The target is adenosylmethionine-8-amino-7-oxononanoate aminotransferase from Planctomycetota.

Target sequence: MAAKITGSVVDISPSGDLITDLTAERLVGIGHSEETKIVVDDEFETFGIYGPEHQQPEMTLIAILEDGQPLRLHLVSDSASMMLGVKKGAPVQVH

Starting antibody Fv, numbered sequentially along each chain: VH: QVQLVQSGAEVKKPGSSVKVSCKASGGTFSRFVISWVRQAPGQGLEWMGGIFVRTGKTNYAQKFQGRVTITADESTSTAYMELSSLRSEDTAVYYCARALSPYSEFGFWGQGTLVTVSS VL: DIQMTQSPSSLSASVGDRVTITCRASQSNRLHFNWYQQKPGKAPKLLIYAARVLQSGVPSRFSGSGSGTDFTLTISSLQPEDFATYYCQQGYGYLTTFGQGTKVEIK

Folding the sequences together gives this model.
């Protein structure tokens, strides 16, 4: 199944979150739901887009969208970049 | 395509240890999150623990904490599960599996390794 | 700890029957709720993930749904190759729990 949109990791936060170029505007344009599939670096998958107060348990990979911020990938209680080996330039597909 | 091939069946005495291997081919092993799941004869599936290969970070089910050690060797693309202080109820088929979202959906499974613990 | 209660533990059905298997979780995390098929002597095979998303290559007669803590696997028209044991599974962070399984047998 082809992605609705493809972005990339453009920065790594101090805590290891994968900061993408997928802005709220771009994501609104394609529509998303709790069944939205996000594929990081062609290898890691997660579903849904959460707010910053997500209440997801330790070691869950999630996508977070905050007001005024682009989509980021977060590994709860750890560094997504370090644990998954994902670096700047990695593709991020939204299906 | 990712494939996981496990070591052969083993027969062990109570009180000993067993180390099962899981060799990966395809994909990039350093990026794998590997779990170990066992199944006693005629019983259901039971998660034991897992490892992020890149960092060596492990998480274990509380039931197995202190008896299970999960490791990975990137040079041979092989994950290992060692279970110590074996007892008869540890007789099971042991599977390795790879999740695409850490510790969630197991899309790739090894063929299983029967470990028999008999006195 | 997450407890998963799957029912029934076994059922007998004929080719063409509609089969429904349920799983109740003590705490739900729907996006990490999955279903597997296992045949004797084989590793489990992922059928459905995120409660209702069909894995590639799985026939469309399989479907999943979830509401609150109750999840359902449905086979709309049972085929001979569907006689197997089915497991629900949920990830809750690194904690992973399987149901006890449902054996589907030929009547």
């Amino acid at each position: 199944m082809a992605a609705k949109i493809t972005g990339s990791v453009v920065d790594i936060s101090p805590s290891g979150d994968l900061i993408t170029d997928l802005t709220a505007e771009r994501l609104v344009g394609i529509g998303h739901s709790e069944e939205t599939k996000i594929v990081v670096d062609d290898e890691f998958e997660t579903f849904g887009i959460y707010g910053p107060e997500h209440q997801q348990p330790e070691m869950t990979l999630i996508a977070i969208l905050e007001d005024g911020q682009p989509l980021r990938l977060h590994l709860v209680s750890d560094s997504a970049s370090m644990m998954l080996g994902v670096k700047k330039g990695a593709p991020v597909q939204v299906h | 395509q990712v494939q996981l091939v496990q070591s052969g069946a083993e027969v062990k005495k109570p009180g000993s240890s067993v180390k099962v291997s899981c060799k990966a081919s395809g994909g990039t092993f350093s990026r794998f999150v590997i779990s170990w799941v066992r199944q006693a004869p005629g019983q259901g599936l039971e998660w034991m623990g897992g490892i992020f290969v890149r960092t060596g970070k492990t998480n274990y089910a509380q039931k197995f904490q202190g008896r299970v050690t999960i490791t990975a060797d990137e040079s041979t693309s092989t994950a290992y599960m060692e279970l110590s202080s074996l007892r008869s109820e540890d007789t099971a088929v042991y599977y390795c599996a790879r999740a695409l979202s850490p510790y969630s959906e197991f899309g790739f499974w090894g063929q299983g390794t029967l470990v028999t613990v008999s006195s | 700890d997450i407890q998963m209660t799957q029912s029934p533990s076994s059922l007998s059905a004929s080719v063409g029957d509609r089969v429904t298997i349920t799983c109740r979780a003590s705490q739900s995390n729907r996006l990490h709720f999955n279903w597997y098929q296992q045949k004797p002597g084989k590793a489990p095979k992922l059928l459905i993930y995120a409660a209702r998303v069909l894995q590639s290559g799985v026939p469309s007669r399989f479907s999943g749904s979830g509401s609150g803590t109750d999840f359902t696997l449905t086979i709309s028209s049972l085929q001979p190759e569907d006689f197997a044991t089915y497991y629900c599974q949920q990830g809750y962070g690194y904690l992973t729990t399987f149901g006890q399984g449902t054996k589907v047998e030929i009547k």

All structures and outcomes here are computed predictions, not experimental measurements.

## Mutant 1: light 49

Q: Light Tyr49, in the framework, rests against target Phe47. Will the target be bound less tightly after Y49W?

A: Yes, much less tightly, the prediction says. Trp49 touches target Glu45 and Phe47, but light Leu31 loses target Phe47 and Tyr50. The larger ring may unsettle its neighbours.

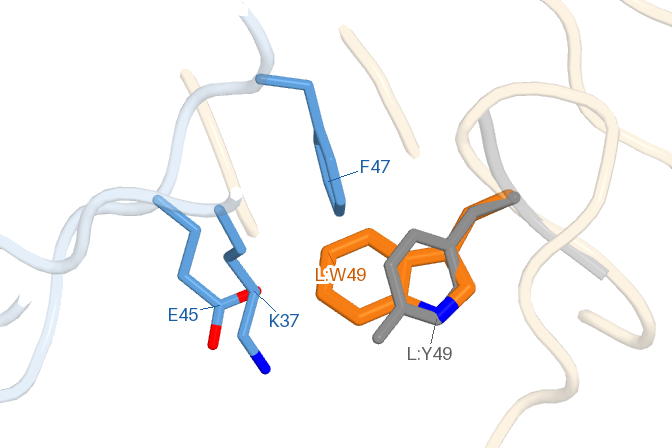
Light Y49W near target Glu45 and Phe47, with the old side chain gray, the new orange and the target blue. In every panel, a dashed line is a polar contact in that particular model; only those that persist from model to model count as bonds in the text.

## Mutant 2: heavy 102, light 93

Q: Heavy Pro102 contacts target Leu61; light Gly93 grazes target Pro57, Glu58 and Thr60. Predict the outcome of heavy P102K + light G93I on complex formation.

A: It is predicted to be strongly disfavoured. No reliable pose emerges, so contacts cannot explain the loss.

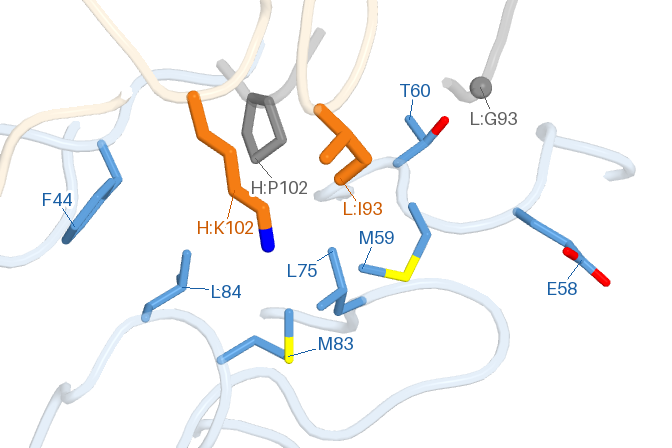
Heavy P102K + light G93I near target Glu58, Met59 and Leu84.

## Mutant 3: light 52

Q: Light Arg52, in CDR-L2, forms a salt bridge with target Glu35. Is R52F beneficial, detrimental or neutral?

A: Beneficial, by prediction. Phe52 still touches target Glu35 and adds Phe47, so aromatic packing probably outweighs the lost charge pair. This becomes the working design.

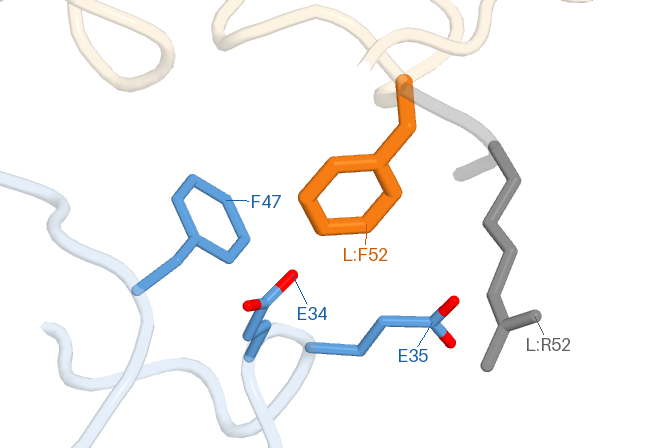
Light R52F near target Glu35 and Phe47.

## Mutant 4: heavy 54, light 31 and 93

Q: Heavy Arg54 touches target Gly85 and hydrogen-bonds to Met82's backbone. Light Leu31 contacts target Phe47 and Thr60; light Gly93 skims target Glu58 and Met59. Will heavy R54K + light L31Y + light G93Y weaken binding?

A: Yes, predicted binding is far weaker. Lys54 keeps the hydrogen bond and Tyr93 reaches target Met59 and Met83, but Tyr31 leaves target Phe47. Heavy-chain contacts with both methionines also go, suggesting that the added bulk shifts the fit.

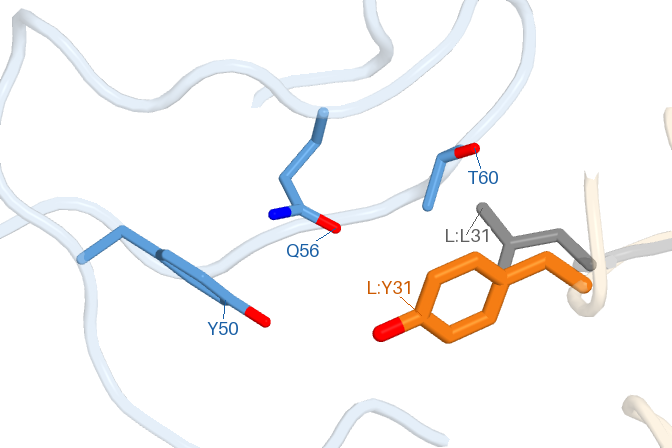
Light L31Y near target Tyr50, Gln56 and Thr60, with the old binder laid onto the new pose.

## Mutant 5: heavy 31 and 102, light 52

Q: Heavy Arg31 pairs with target Asp41 and Glu43, heavy Pro102 touches target Leu61 and Leu84, and light Phe52 meets target Glu35 and Phe47. How does heavy R31N + heavy P102V + light F52Q affect complex formation?

A: It is predicted to be heavily disfavoured, with no dependable pose. Removing both a charge and an aromatic ring may be responsible.

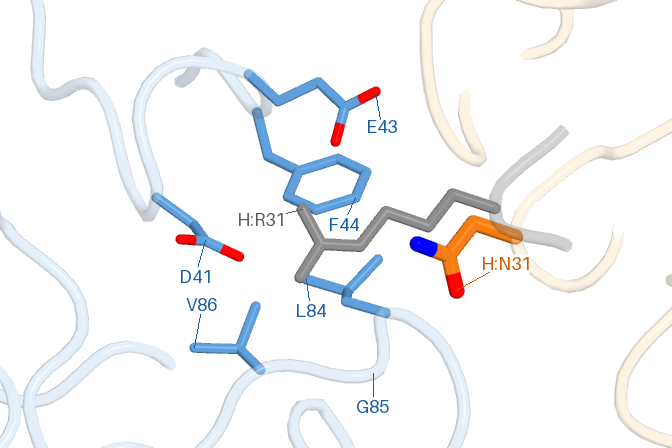
Heavy R31N near target Asp41, Glu43 and Phe44.

## Mutant 6: heavy 54

Q: Heavy Arg54, in CDR-H2, reaches target Met82 and Gly85. Choose one label for R54A: beneficial, detrimental or neutral.

A: Detrimental, as computed. Ala54 only brushes target Met82 and Met83, and heavy Pro102 loses both target leucines. Alanine is probably too short to engage this helix.

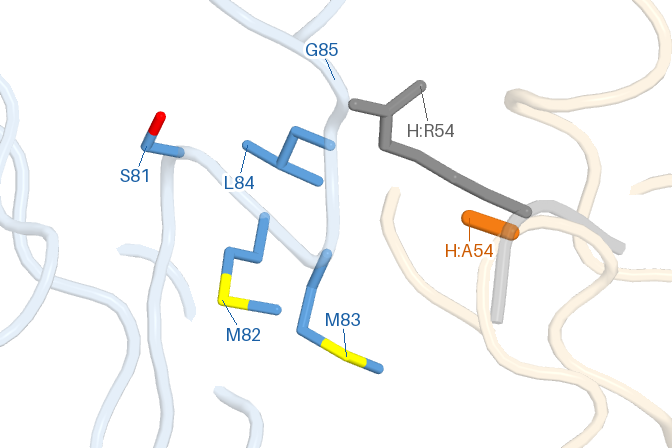
Heavy R54A near target Met82, Met83 and Gly85.

## Mutant 7: heavy 52 and 102, light 94

Q: Heavy Phe52 contacts target Met59 and Met83, and heavy Pro102 target Leu61 and Leu84. Light Tyr94 touches target Glu58 and Met59 and hydrogen-bonds to Asp78. Will the target be bound less tightly after heavy F52W + heavy P102A + light Y94G?

A: No, more tightly, by prediction. Trp52 spans target Met59, Met83 and Leu84, while Ala102 and Gly94 make little contact. The broader ring may suit this hydrophobic patch, though no swap is isolated. All three enter the working design.

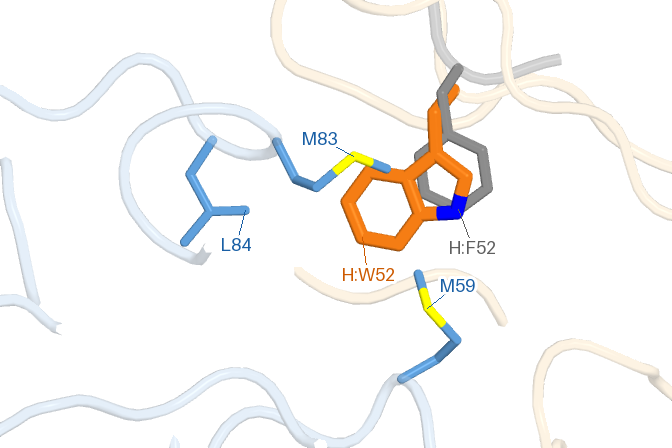
Heavy F52W near target Met59, Met83 and Leu84.

## Mutant 8: heavy 101

Q: Heavy Ser101, in CDR-H3, touches target Phe44 and hydrogen-bonds to Glu45's backbone. Predict the outcome of S101G on complex formation.

A: It is predicted to be essentially unaffected. Gly101 merely grazes target Phe44, so the hydrogen bond seems dispensable. The working design keeps serine.

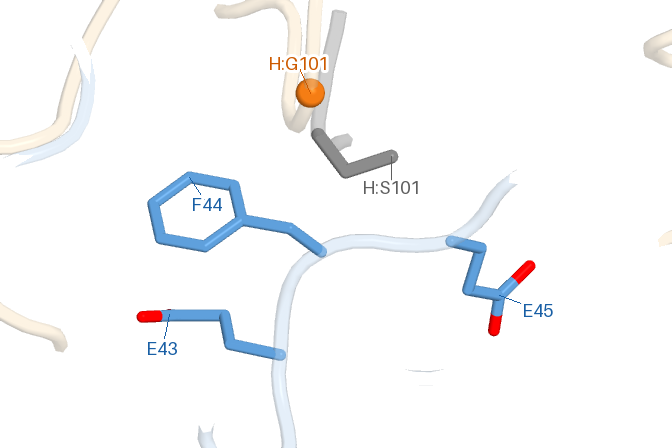
Heavy S101G near target Phe44 and Glu45.

## Mutant 9: heavy 54, light 32

Q: Heavy Arg54 contacts target Met82 and Gly85; light His32 rests on target Thr60. Is heavy R54I + light H32Y beneficial, detrimental or neutral?

A: Beneficial, the prediction says. Ile54 settles against target Met83, while Tyr32 keeps target Thr60 and hydrogen-bonds to Leu61's backbone. Either the nonpolar contact or tyrosine's longer reach could explain the gain. Both join the working design.

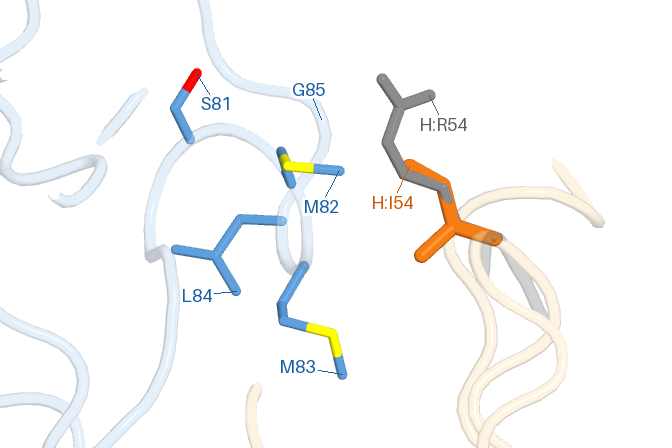
Heavy R54I near target Met82, Met83 and Gly85.

## Mutant 10: light 30, 50 and 52

Q: Light Arg30 pairs with target Glu34. Light Ala50 and Phe52 touch target Phe47, with Phe52 also meeting target Glu35. Will R30G + A50L + F52Q loosen binding?

A: Yes, predicted binding drops sharply. Leu50 stays on target Phe47, but Gly30 and Gln52 hold no lasting contact. Losing the salt bridge and ring together is a likely cause.

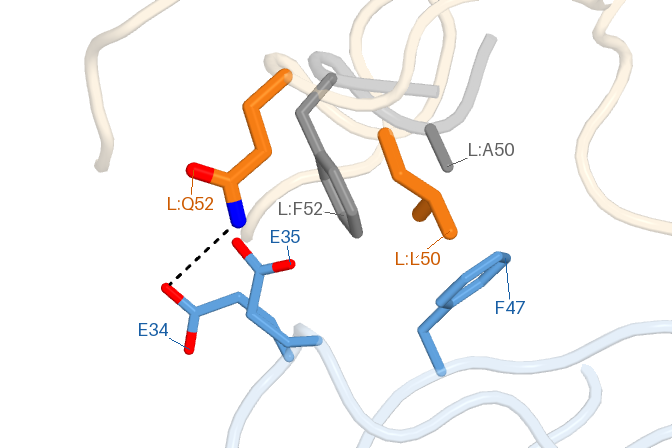
Light A50L + F52Q near target Glu35 and Phe47.

## Mutant 11: light 29, 32 and 92

Q: Light Asn29 and Tyr92 touch target Pro57. Asn29 hydrogen-bonds to target Thr60, and light Tyr32 to target Leu61's backbone. How does N29R + Y32S + Y92E affect complex formation?

A: It is predicted to be disfavoured. Arg29 keeps target Pro57, but Glu92 hardly reaches it and Ser32 loses contact. Both hydrogen bonds vanish, which may explain the decline.

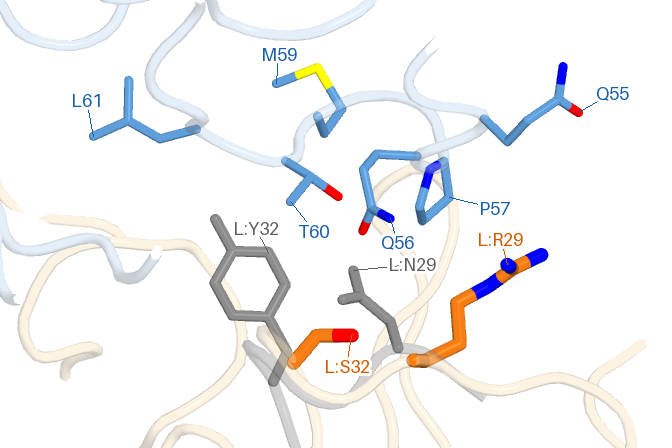
Light N29R + Y32S near target Pro57, Thr60 and Leu61.

## Mutant 12: light 52

Q: Light Phe52 lies against target Glu35 and Phe47. Choose one label for F52W: beneficial, detrimental or neutral.

A: Neutral, as computed. Trp52 touches the same pair, suggesting that either ring suffices. The working design keeps phenylalanine.

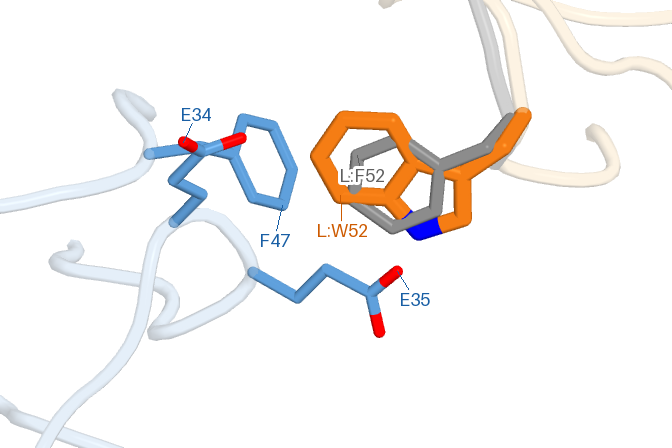
Light F52W near target Glu35 and Phe47.

## Mutant 13: light 92 and 93

Q: In CDR-L3, light Tyr92 contacts target Pro57, and light Gly93 skims target Pro57 through Met59. Will the target be bound less tightly after Y92V + G93L?

A: Yes, far less tightly, by prediction. Val92 keeps target Pro57 and Leu93 meets target Met59, which heavy Lys57 loses. A side chain replacing glycine may crowd this loop.

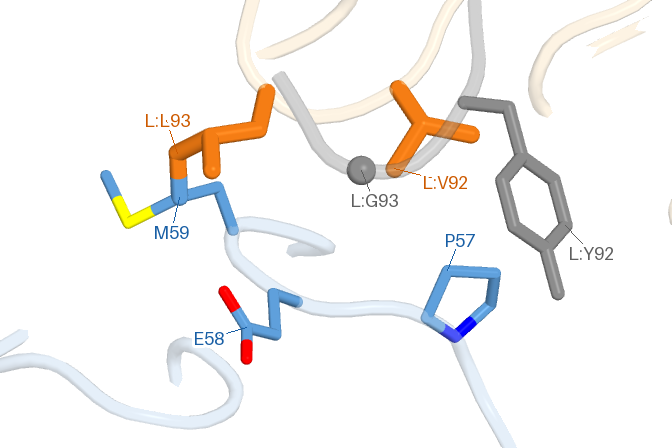
Light Y92V + G93L near target Pro57, Glu58 and Met59.

## Mutant 14: light 31 and 93

Q: Light Leu31 rests on target Phe47, and light Gly93 grazes target Pro57 through Met59. Predict the outcome of L31V + G93K on complex formation.

A: It is predicted to be disfavoured. Lys93 touches target Pro57 and Glu58 without a salt bridge, while Val31 scarcely reaches target Phe47. Shortening leucine or replacing glycine could each be costly.

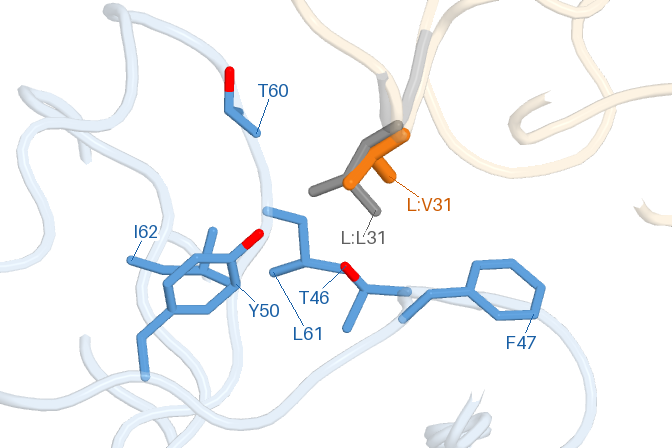
Light L31V near target Thr46, Phe47 and Tyr50.

## Mutant 15: light 29, 30 and 32

Q: In CDR-L1, light Asn29, Arg30 and Tyr32 make polar contacts with target Thr60, Glu34 and Leu61, respectively. Is N29S + R30H + Y32S beneficial, detrimental or neutral?

A: Detrimental, the prediction says. Ser29 touches target Pro57 and hydrogen-bonds to Gln56, His30 brushes target Tyr50, and Ser32 disengages. The new bond apparently cannot replace those lost.

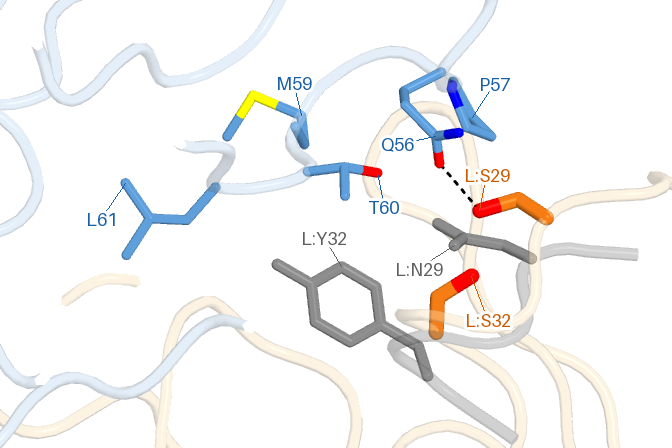
Light N29S + Y32S near target Gln56, Pro57 and Thr60.

## Mutant 16: light 29

Q: Light Asn29 touches target Pro57 and hydrogen-bonds to Thr60. Will N29Y weaken binding?

A: Yes, predicted binding is much weaker. Tyr29 lies against target Gln56, Pro57 and Thr60 without the hydrogen bond, suggesting that polar fit matters more here than bulk.

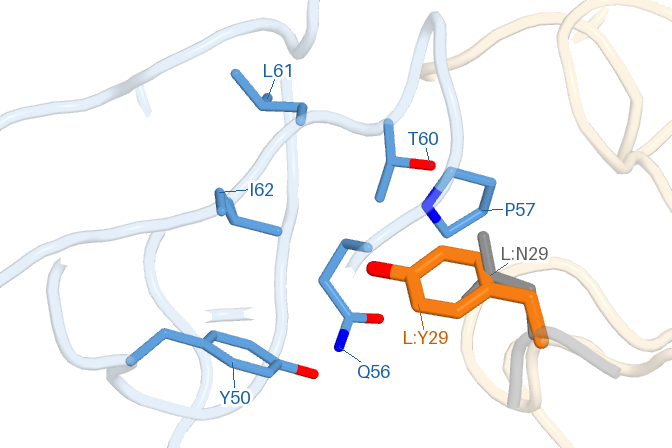
Light N29Y near target Gln56, Pro57 and Thr60.

## What the target wants

The best design is mutant 9, predicted to be far better than the start. It carries heavy F52W + R54I + P102A and light H32Y + R52F + Y94G.

Final sequence: VH: QVQLVQSGAEVKKPGSSVKVSCKASGGTFSRFVISWVRQAPGQGLEWMGGIWVITGKTNYAQKFQGRVTITADESTSTAYMELSSLRSEDTAVYYCARALSAYSEFGFWGQGTLVTVSS VL: DIQMTQSPSSLSASVGDRVTITCRASQSNRLYFNWYQQKPGKAPKLLIYAAFVLQSGVPSRFSGSGSGTDFTLTISSLQPEDFATYYCQQGYGGLTTFGQGTKVEIK

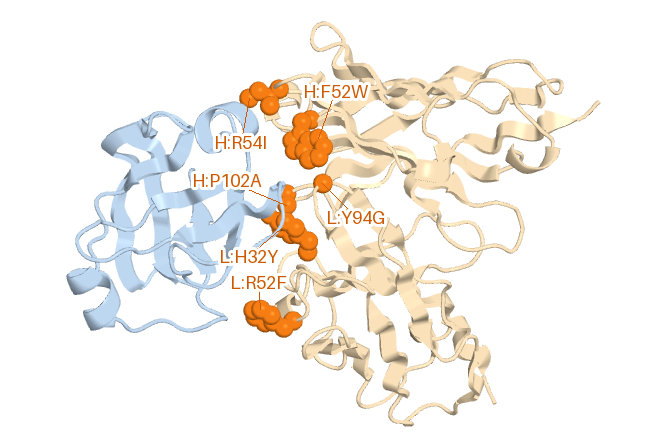
The final complex, with the target pale blue, the binder pale orange and changed side chains as orange spheres.

The predictions favour nonpolar cover on two patches. Target Phe47 takes light Leu31, Tyr49, Ala50, Val53 and an aromatic ring at light 52. Target Met59 and Met83 take heavy Trp52, supported by heavy Tyr103 on the former and heavy Ile54 on the latter.

The favoured design also meets the target's acids with arginines: heavy Arg31 at Asp41 and Glu43, heavy Arg98 at Glu43, and light Arg30 at Glu34. Along target Pro57 to Leu61, it uses light Tyr92 for packing and light Asn29 and Tyr32 for hydrogen bonds.

The predictions argue against tryptophan at light 49, tyrosine at light 29 and alanine at heavy 54. Replacing light Gly93 or Leu31, shrinking light Tyr32 and putting glutamine at light 52 also look unfavourable, though these swaps appear only in combinations.